# Mutating a nanobody against a MORN repeat protein

The target is a MORN repeat-containing protein from Marseilleviridae.

Target sequence: MERFLAYQERVSVSCVFPETEEREEFEVGAQHTIYRRENFVKGTQTRQGKSLVRTTTIKWQLGEWGMTSKNFVVEQRGTYDNNELSGYFVSETFSEILGKRTRICWNEWLYLGGERIKKY

Starting nanobody, numbered sequentially rather than by an antibody scheme: QVQLQESGGGLVQAGGSLRLSCAASGNIFSVNVMGWYRQAPGKEREFVAGISSGGSTDYADSVKGRFTISRDNAKNTVYLQMNSLKPEDTAVYYCAVFIIDPRRASSIESYWGQGTQVTVSS

The predicted pose of the binder on its target:
């Protein structure tokens, strides 16, 4: 097991990075929810930094133990630079019944300047 | 524990109206959806209408323009005004509340009423 803390190479630059803030938002519809946890340049709507978006589609059915939800969940995670995706972007899709998730699919892309460069 | 009590069902002639009510007892928390589902004999339970605690509504296509959902958050009560009723609307109508924790990836709690019969005769 490696025990070294990696030395982080700091690029010394004479610039000021914009101050950012994390915002949580959610929308609750009758058959869906959307949860967002995203970082923005303070005072703006410009995405800068990590982003998580979870979209849940709810279907209710009568089962052996009463009514249960059968959810389809898409979680999307990436990093933005000035409103553009930059770096790895992951999209996972699950089914979820009684809190138990089963992965349906997983997709990963590499973005540079908002453009998809590679799909894994 | 949340309990739901539906009322307002019954027999009505085609073209008539009914108003369903459903009162929730217990703590349904501040973020929830209340709604109505129905089940006709031999068919799966289907969505009719829903309303979030913030007032957002949705309707099944088959009832748009005829049914109106509303809620009284102070009483934790949801209403379904059903107008221009058709024989195809005949079903047991179930009230539901879904308690939502938007920060948790996997937790939506659901509670259901026992149902109220709506019968629309021609």
């Amino acid at each position: 097991m490696e025990r070294f803390l990696a030395y982080q190479e700091r690029v010394s630059v004479s610039c000021v990075f914009p101050e950012t803030e994390e915002r949580e938002e959610f929308e609750v519809g009758a058959q869906h929810t959307i949860y967002r946890r995203e970082n923005f340049v303070k005072g703006t709507q410009t995405r800068q930094g990590k982003s998580l978006v979870r979209t849940t589609t709810i279907k209710w059915q009568l089962g052996e133990w009463g009514m249960t939800s059968k959810n389809f969940v898409v979680e999307q995670r990436g990093t933005y630079d000035n409103n553009e995706l930059s770096g790895y972007f992951v999209s996972e899709t699950f089914s979820e019944i009684l809190g138990k998730r089963t992965r349906i699919c997983w997709n990963e892309w590499l973005y540079l300047g908002g453009e998809r460069i590679k799909k894994y | 524990q949340v309990q739901l009590q539906e009322s307002g069902g019954g027999l009505v002639q085609a073209g008539g109206s009914l108003r369903l009510s459903c009162a929730a007892s217990g703590n349904i928390f501040s973020v929830n959806v209340m709604g109505w589902y129905r089940q006709a004999p031999g068919k799966e339970r289907e969505f009719v209408a829903g309303i979030s605690s913030g007032g957002s509504t949705d309707y099944a296509d088959s009832v748009k323009g005829r049914f109106t959902i509303s809620r009284d958050n102070a009483k934790n009560t949801v209403y379904l005004q059903m107008n221009s009723l058709k024989p195809e609307d005949t079903a047991v109508y179930y009230c539901a509340v879904f308690i939502i924790d938007p920060r948790r990836a996997s937790s939506i709690e659901s509670y259901w009423g026992q149902g109220t019969q709506v019968t629309v005769s021609s």

All structures and binding effects described here are inferred by computation, not observed in experiments.

## Trial 1

D58L/S107L is disfavored by the calculation relative to the starting design, our first reference. Leucines replace an acid in the binder's CDR2 loop and a small polar residue in CDR3. Neither design is placed reliably on the target, so contacts cannot explain the result.

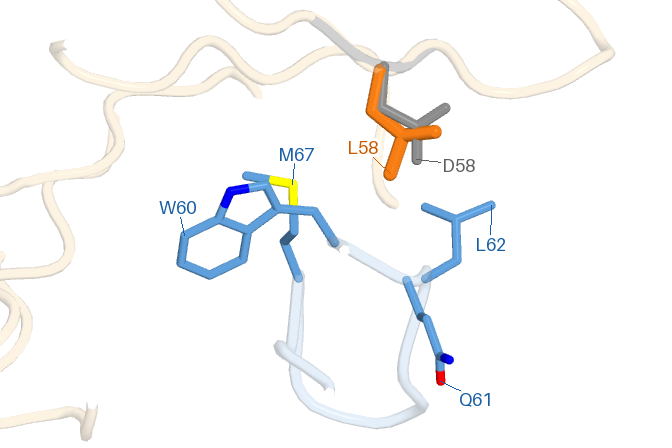
D58L near target W60, Q61, L62 and M67, with the old binder overlaid on the new pose (old side chain gray, new orange, target blue). Each close-up shows one of several predicted models, with close polar atoms joined by dashes; a bond that most other predictions lack is treated as absent in the text.

## Trial 2

D58L/A105G ranks worse than the reference. The same CDR2 leucine now accompanies the removal of a methyl group in CDR3. Glycine frees the backbone, but no dependable binding mode emerges.

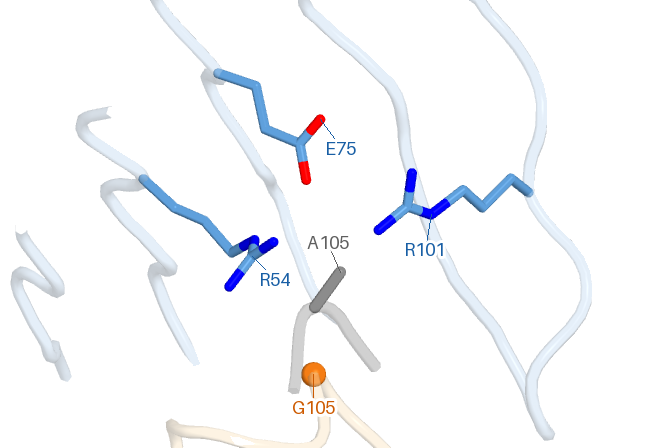
A105G with target R54, E75 and R101.

## Trial 3

With D58N/R103K, predicted affinity falls. Both mutations are conservative: asparagine keeps the shape of aspartate without its charge, and lysine keeps the charge of arginine. The pose is too uncertain to suggest a cause.

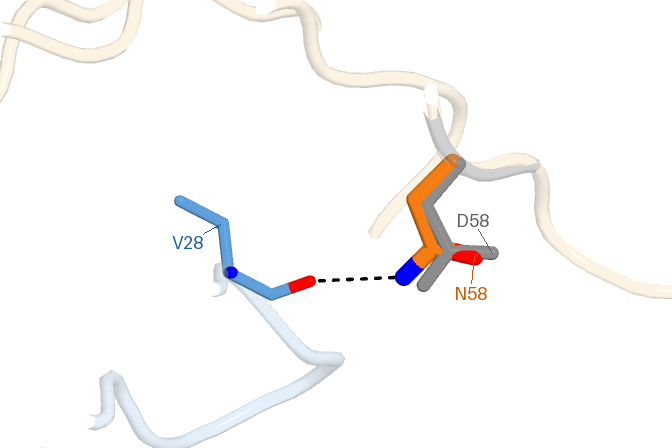
D58N near target V28, with the old binder overlaid on the new pose.

## Trial 4

The predicted effect of V31L/A105Q/S106N is negative. CDR1 receives a larger hydrophobic residue and CDR3 two amides, which could form hydrogen bonds, yet the binder's placement stays unresolved.

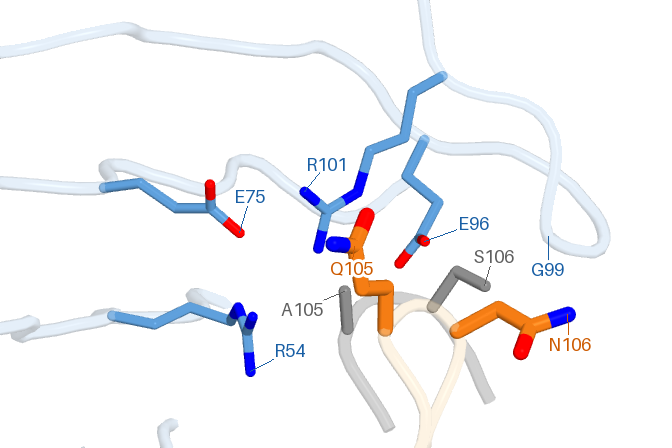
A105Q/S106N with target R54, E75, E96 and R101.

## Trial 5

G50D/F98S ranks worse. It adds a charge to CDR2 and removes an aromatic ring from CDR3. A more polar surface may offer less to bury, but there is no trustworthy pose in which to check this.

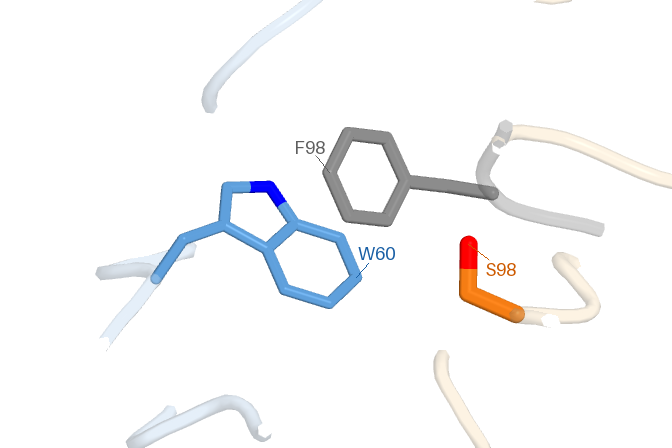
F98S beside target W60.

## Trial 6

For R103F/S110F, predicted affinity is lower, and the starting design remains the reference. Two added aromatic rings in CDR3 leave the binding mode undefined, suggesting that extra hydrophobicity is not enough by itself.

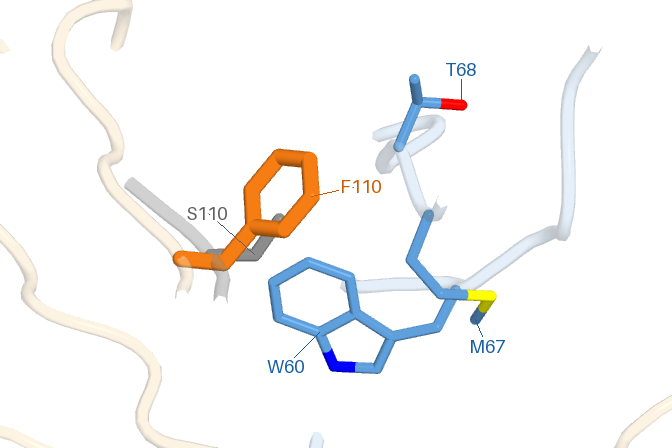
S110F with target W60, M67 and T68.

## Trial 7

V31T/A105G/S107L is favored by the calculation and becomes the reference. For the first time, the binder has a credible pose. Its T31 rests against target V28, the backbone of G105 hydrogen-bonds to target N71, and L107 lies on target W60, M67 and T68.

Leucine suits the nonpolar surface that tryptophan and methionine present on these strands, and glycine may help CDR3 bring its backbone close. S107L and A105G each appeared earlier in a disfavored pair with D58L, so the combination may matter. No single mutation can take the credit.

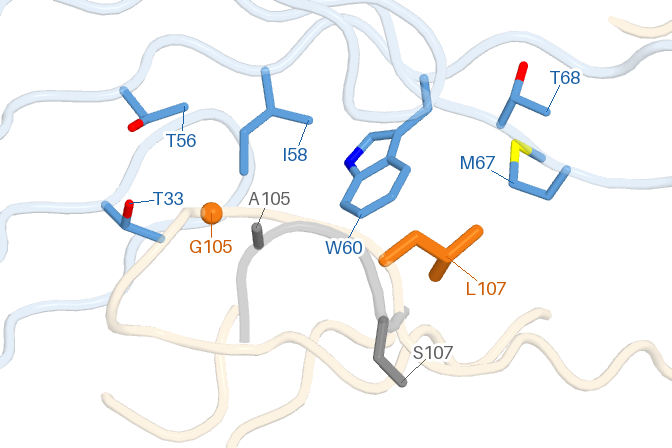
A105G/S107L near target T56, I58, W60, M67 and T68, with the old binder overlaid on the new pose.

## Trial 8

P102G/S110V ranks worse than the new reference. Before the change, binder P102 contacts target F26, and binder S110 contacts target M67; afterward, the pose is unreliable. Proline both stiffens a loop and offers a ring to an aromatic neighbor, so its loss is a plausible cause, though the valine may contribute.

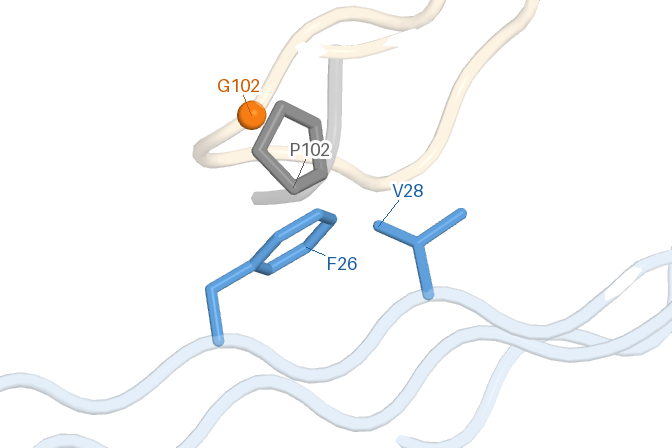
P102G with target F26 and V28.

## Trial 9

With F98D/R103Y, predicted affinity falls sharply. In the reference, binder F98 sits against target W60 and M67. Binder R103 forms a salt bridge with target E24, lies along target F26 and Y35, and makes a backbone hydrogen bond to target R54.

The variant has no convincing placement. Aspartate would bring a charge to a hydrophobic patch, and tyrosine cannot replace the salt bridge. Either could account for the drop.

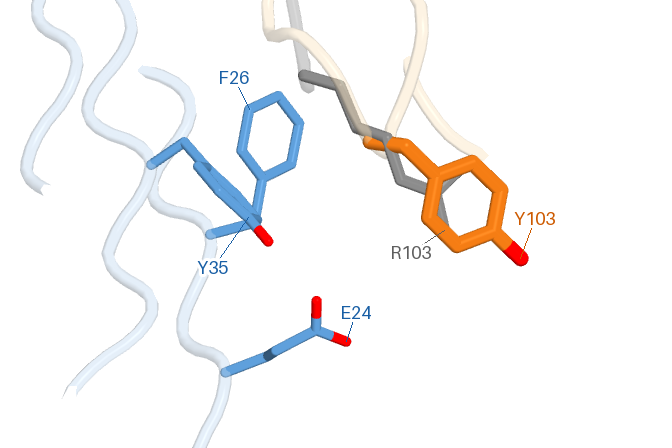
R103Y with target E24, F26 and Y35.

## Trial 10

G50L/F98L ranks far better, and both mutations are carried forward. Binder G50 only grazes target A30, whereas L50 reaches target W60. Binder L98 keeps the phenylalanine's partners, target W60 and M67.

The surroundings adjust too. Binder Y37 gains contact with target M67, binder W112 meets target L62, and binder S56 hydrogen-bonds to the backbone of target A30. Packing is lost between binder S52 and target V28, and between binder S110 and target M67. L50 probably fills a gap, while the smaller L98 may let the framework approach, but their contributions are not separated.

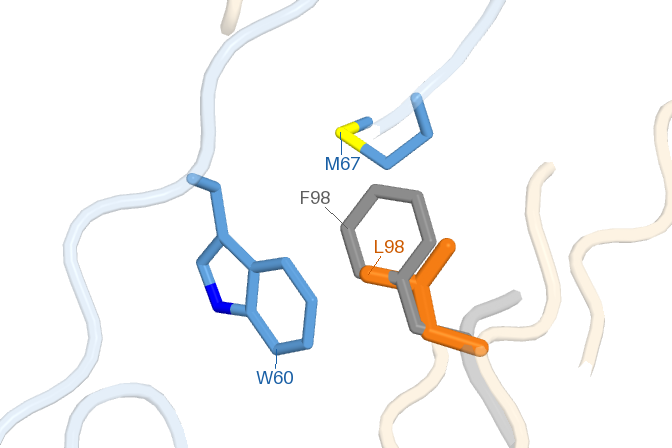
F98L with target W60 and M67.

## Trial 11

The predicted effect of S53Q/D58L is positive, making this the reference. Binder position 53 has no persistent target contact before or after. At binder position 58, leucine gives up the aspartate's hydrogen bond to target Q31 but still leans against that residue. Elsewhere, binder L107 picks up the contact with target T68 also seen in trial 7, and binder R104 loses a salt bridge to target E96.

Exposed polar contacts compete with water, so losing them may cost little. D58L also featured in the disfavored trials 1 and 2; any benefit it brings may depend on an established interface.

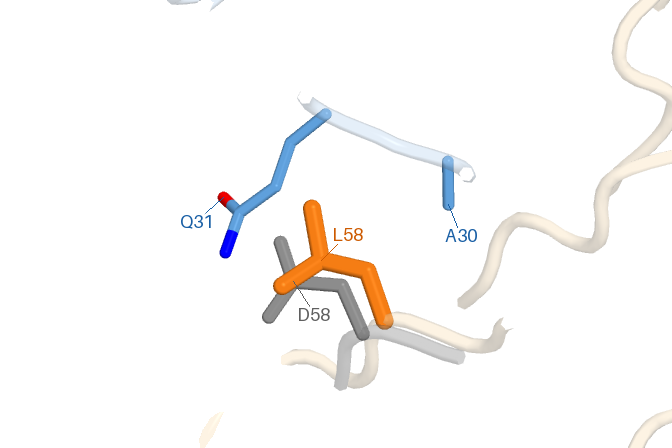
D58L with target A30 and Q31.

## Trial 12

L50T/P102G is strongly disfavored by the calculation. Binder T50 no longer reaches target W60 and only brushes A30. Binder G102 trades proline's packing against target F26 for glancing contacts with F26, V28, T33 and Y35. Binder Y37 also loses target L62.

Binder I100 gains target V28, and the salt bridge from binder R104 to target E96 returns, but these apparently cannot offset the lost packing.

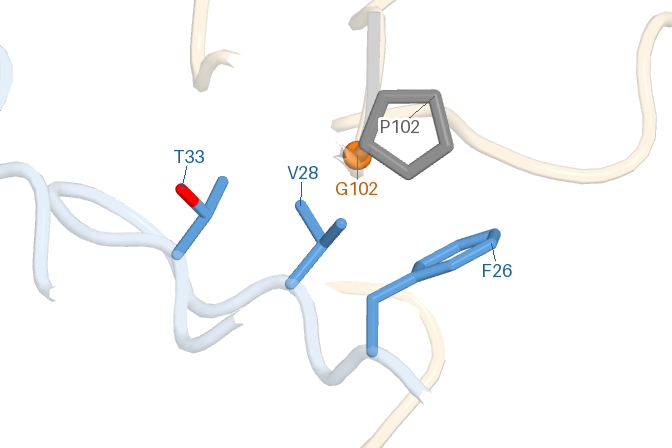
P102G with target F26, V28 and T33.

## Trial 13

Predicted affinity is lower for L50G/S56D/L58D. Binder position 50 again loses target W60. Binder D56 keeps the serine's contacts with target G29 and the A30 backbone, and binder D58 restores the hydrogen bond to target Q31. The missing L50 side chain is the most visible explanation, although the two added charges may also carry a cost.

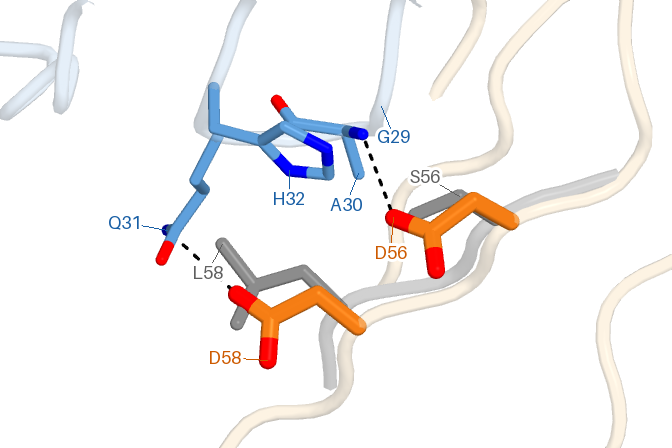
S56D/L58D with target G29, A30, Q31 and H32.

## Trial 14

L50G/L107S ranks far worse than the reference. Both positions revert to their starting residues, neither keeps a lasting target contact, and the binder adopts a different pose. Both leucines touch target W60 in the reference, with L107 also covering target M67 and T68, so together they probably help anchor the binder.

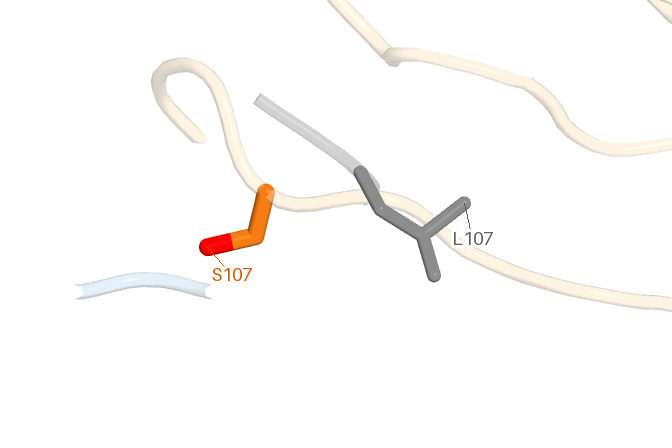
L107S with the old binder overlaid on the new pose and no target residue near enough to draw.

## Trial 15

P102W/R103W has a strongly negative predicted effect. It replaces the binder's proline against target F26 and its arginine paired with target E24, and the pose becomes uncertain. Although this part of the target is aromatic, two tryptophans may be too bulky, and they supply neither the backbone constraint nor the charge.

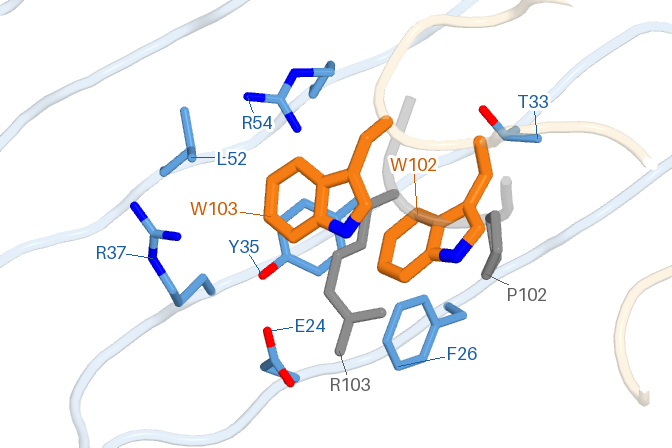
P102W/R103W near target E24, F26, Y35 and R54, with the variant overlaid on the earlier design's pose.

## What this target wants from a binder

The best design is the reference from trial 11, carrying V31T/G50L/S53Q/D58L/F98L/A105G/S107L. It ranks far better than the start, and its interface is predicted with confidence.

Final sequence: QVQLQESGGGLVQAGGSLRLSCAASGNIFSTNVMGWYRQAPGKEREFVALISQGGSTLYADSVKGRFTISRDNAKNTVYLQMNSLKPEDTAVYYCAVLIIDPRRGSLIESYWGQGTQVTVSS

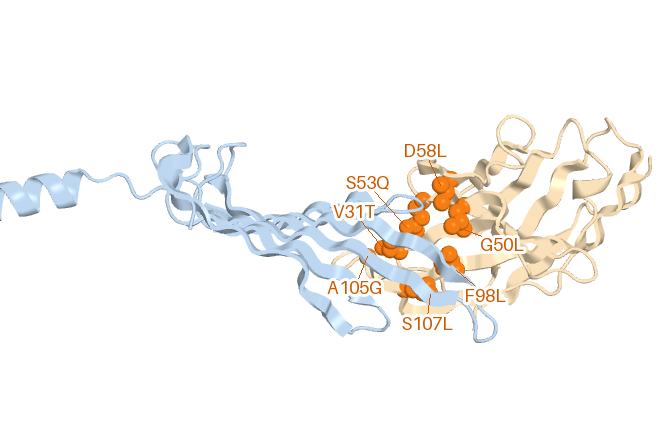
The final complex, with the target pale blue, the binder pale orange and side chains that differ from the start as orange spheres.

The predictions favor hydrophobic coverage of target W60, L62 and M67. Binder L50, L98, I100 and L107 gather around the tryptophan, while framework Y37, R45 and W112 extend the contact over target L62. Every variant that shortens L50 ranks worse, though each carries other mutations too.

Near target E24, F26 and Y35, they favor keeping the binder's rigid P102 and its long, positive R103. Binder R104 and G105 add backbone hydrogen bonds to target T56 and N71, respectively, although R104 sits near the like charges of target R54 and R101.

Along target V28 to Q31, the favored design uses small side chains at binder T31, V33, S52 and S56, with the serines bonding to the target backbone, and a nonpolar L58.

The predictions argue against polar residues at binder position 98, reverting L50 and L107 together, and replacing P102 or R103. Because mutations were always combined, these preferences are firmer for groups of positions than for any one residue.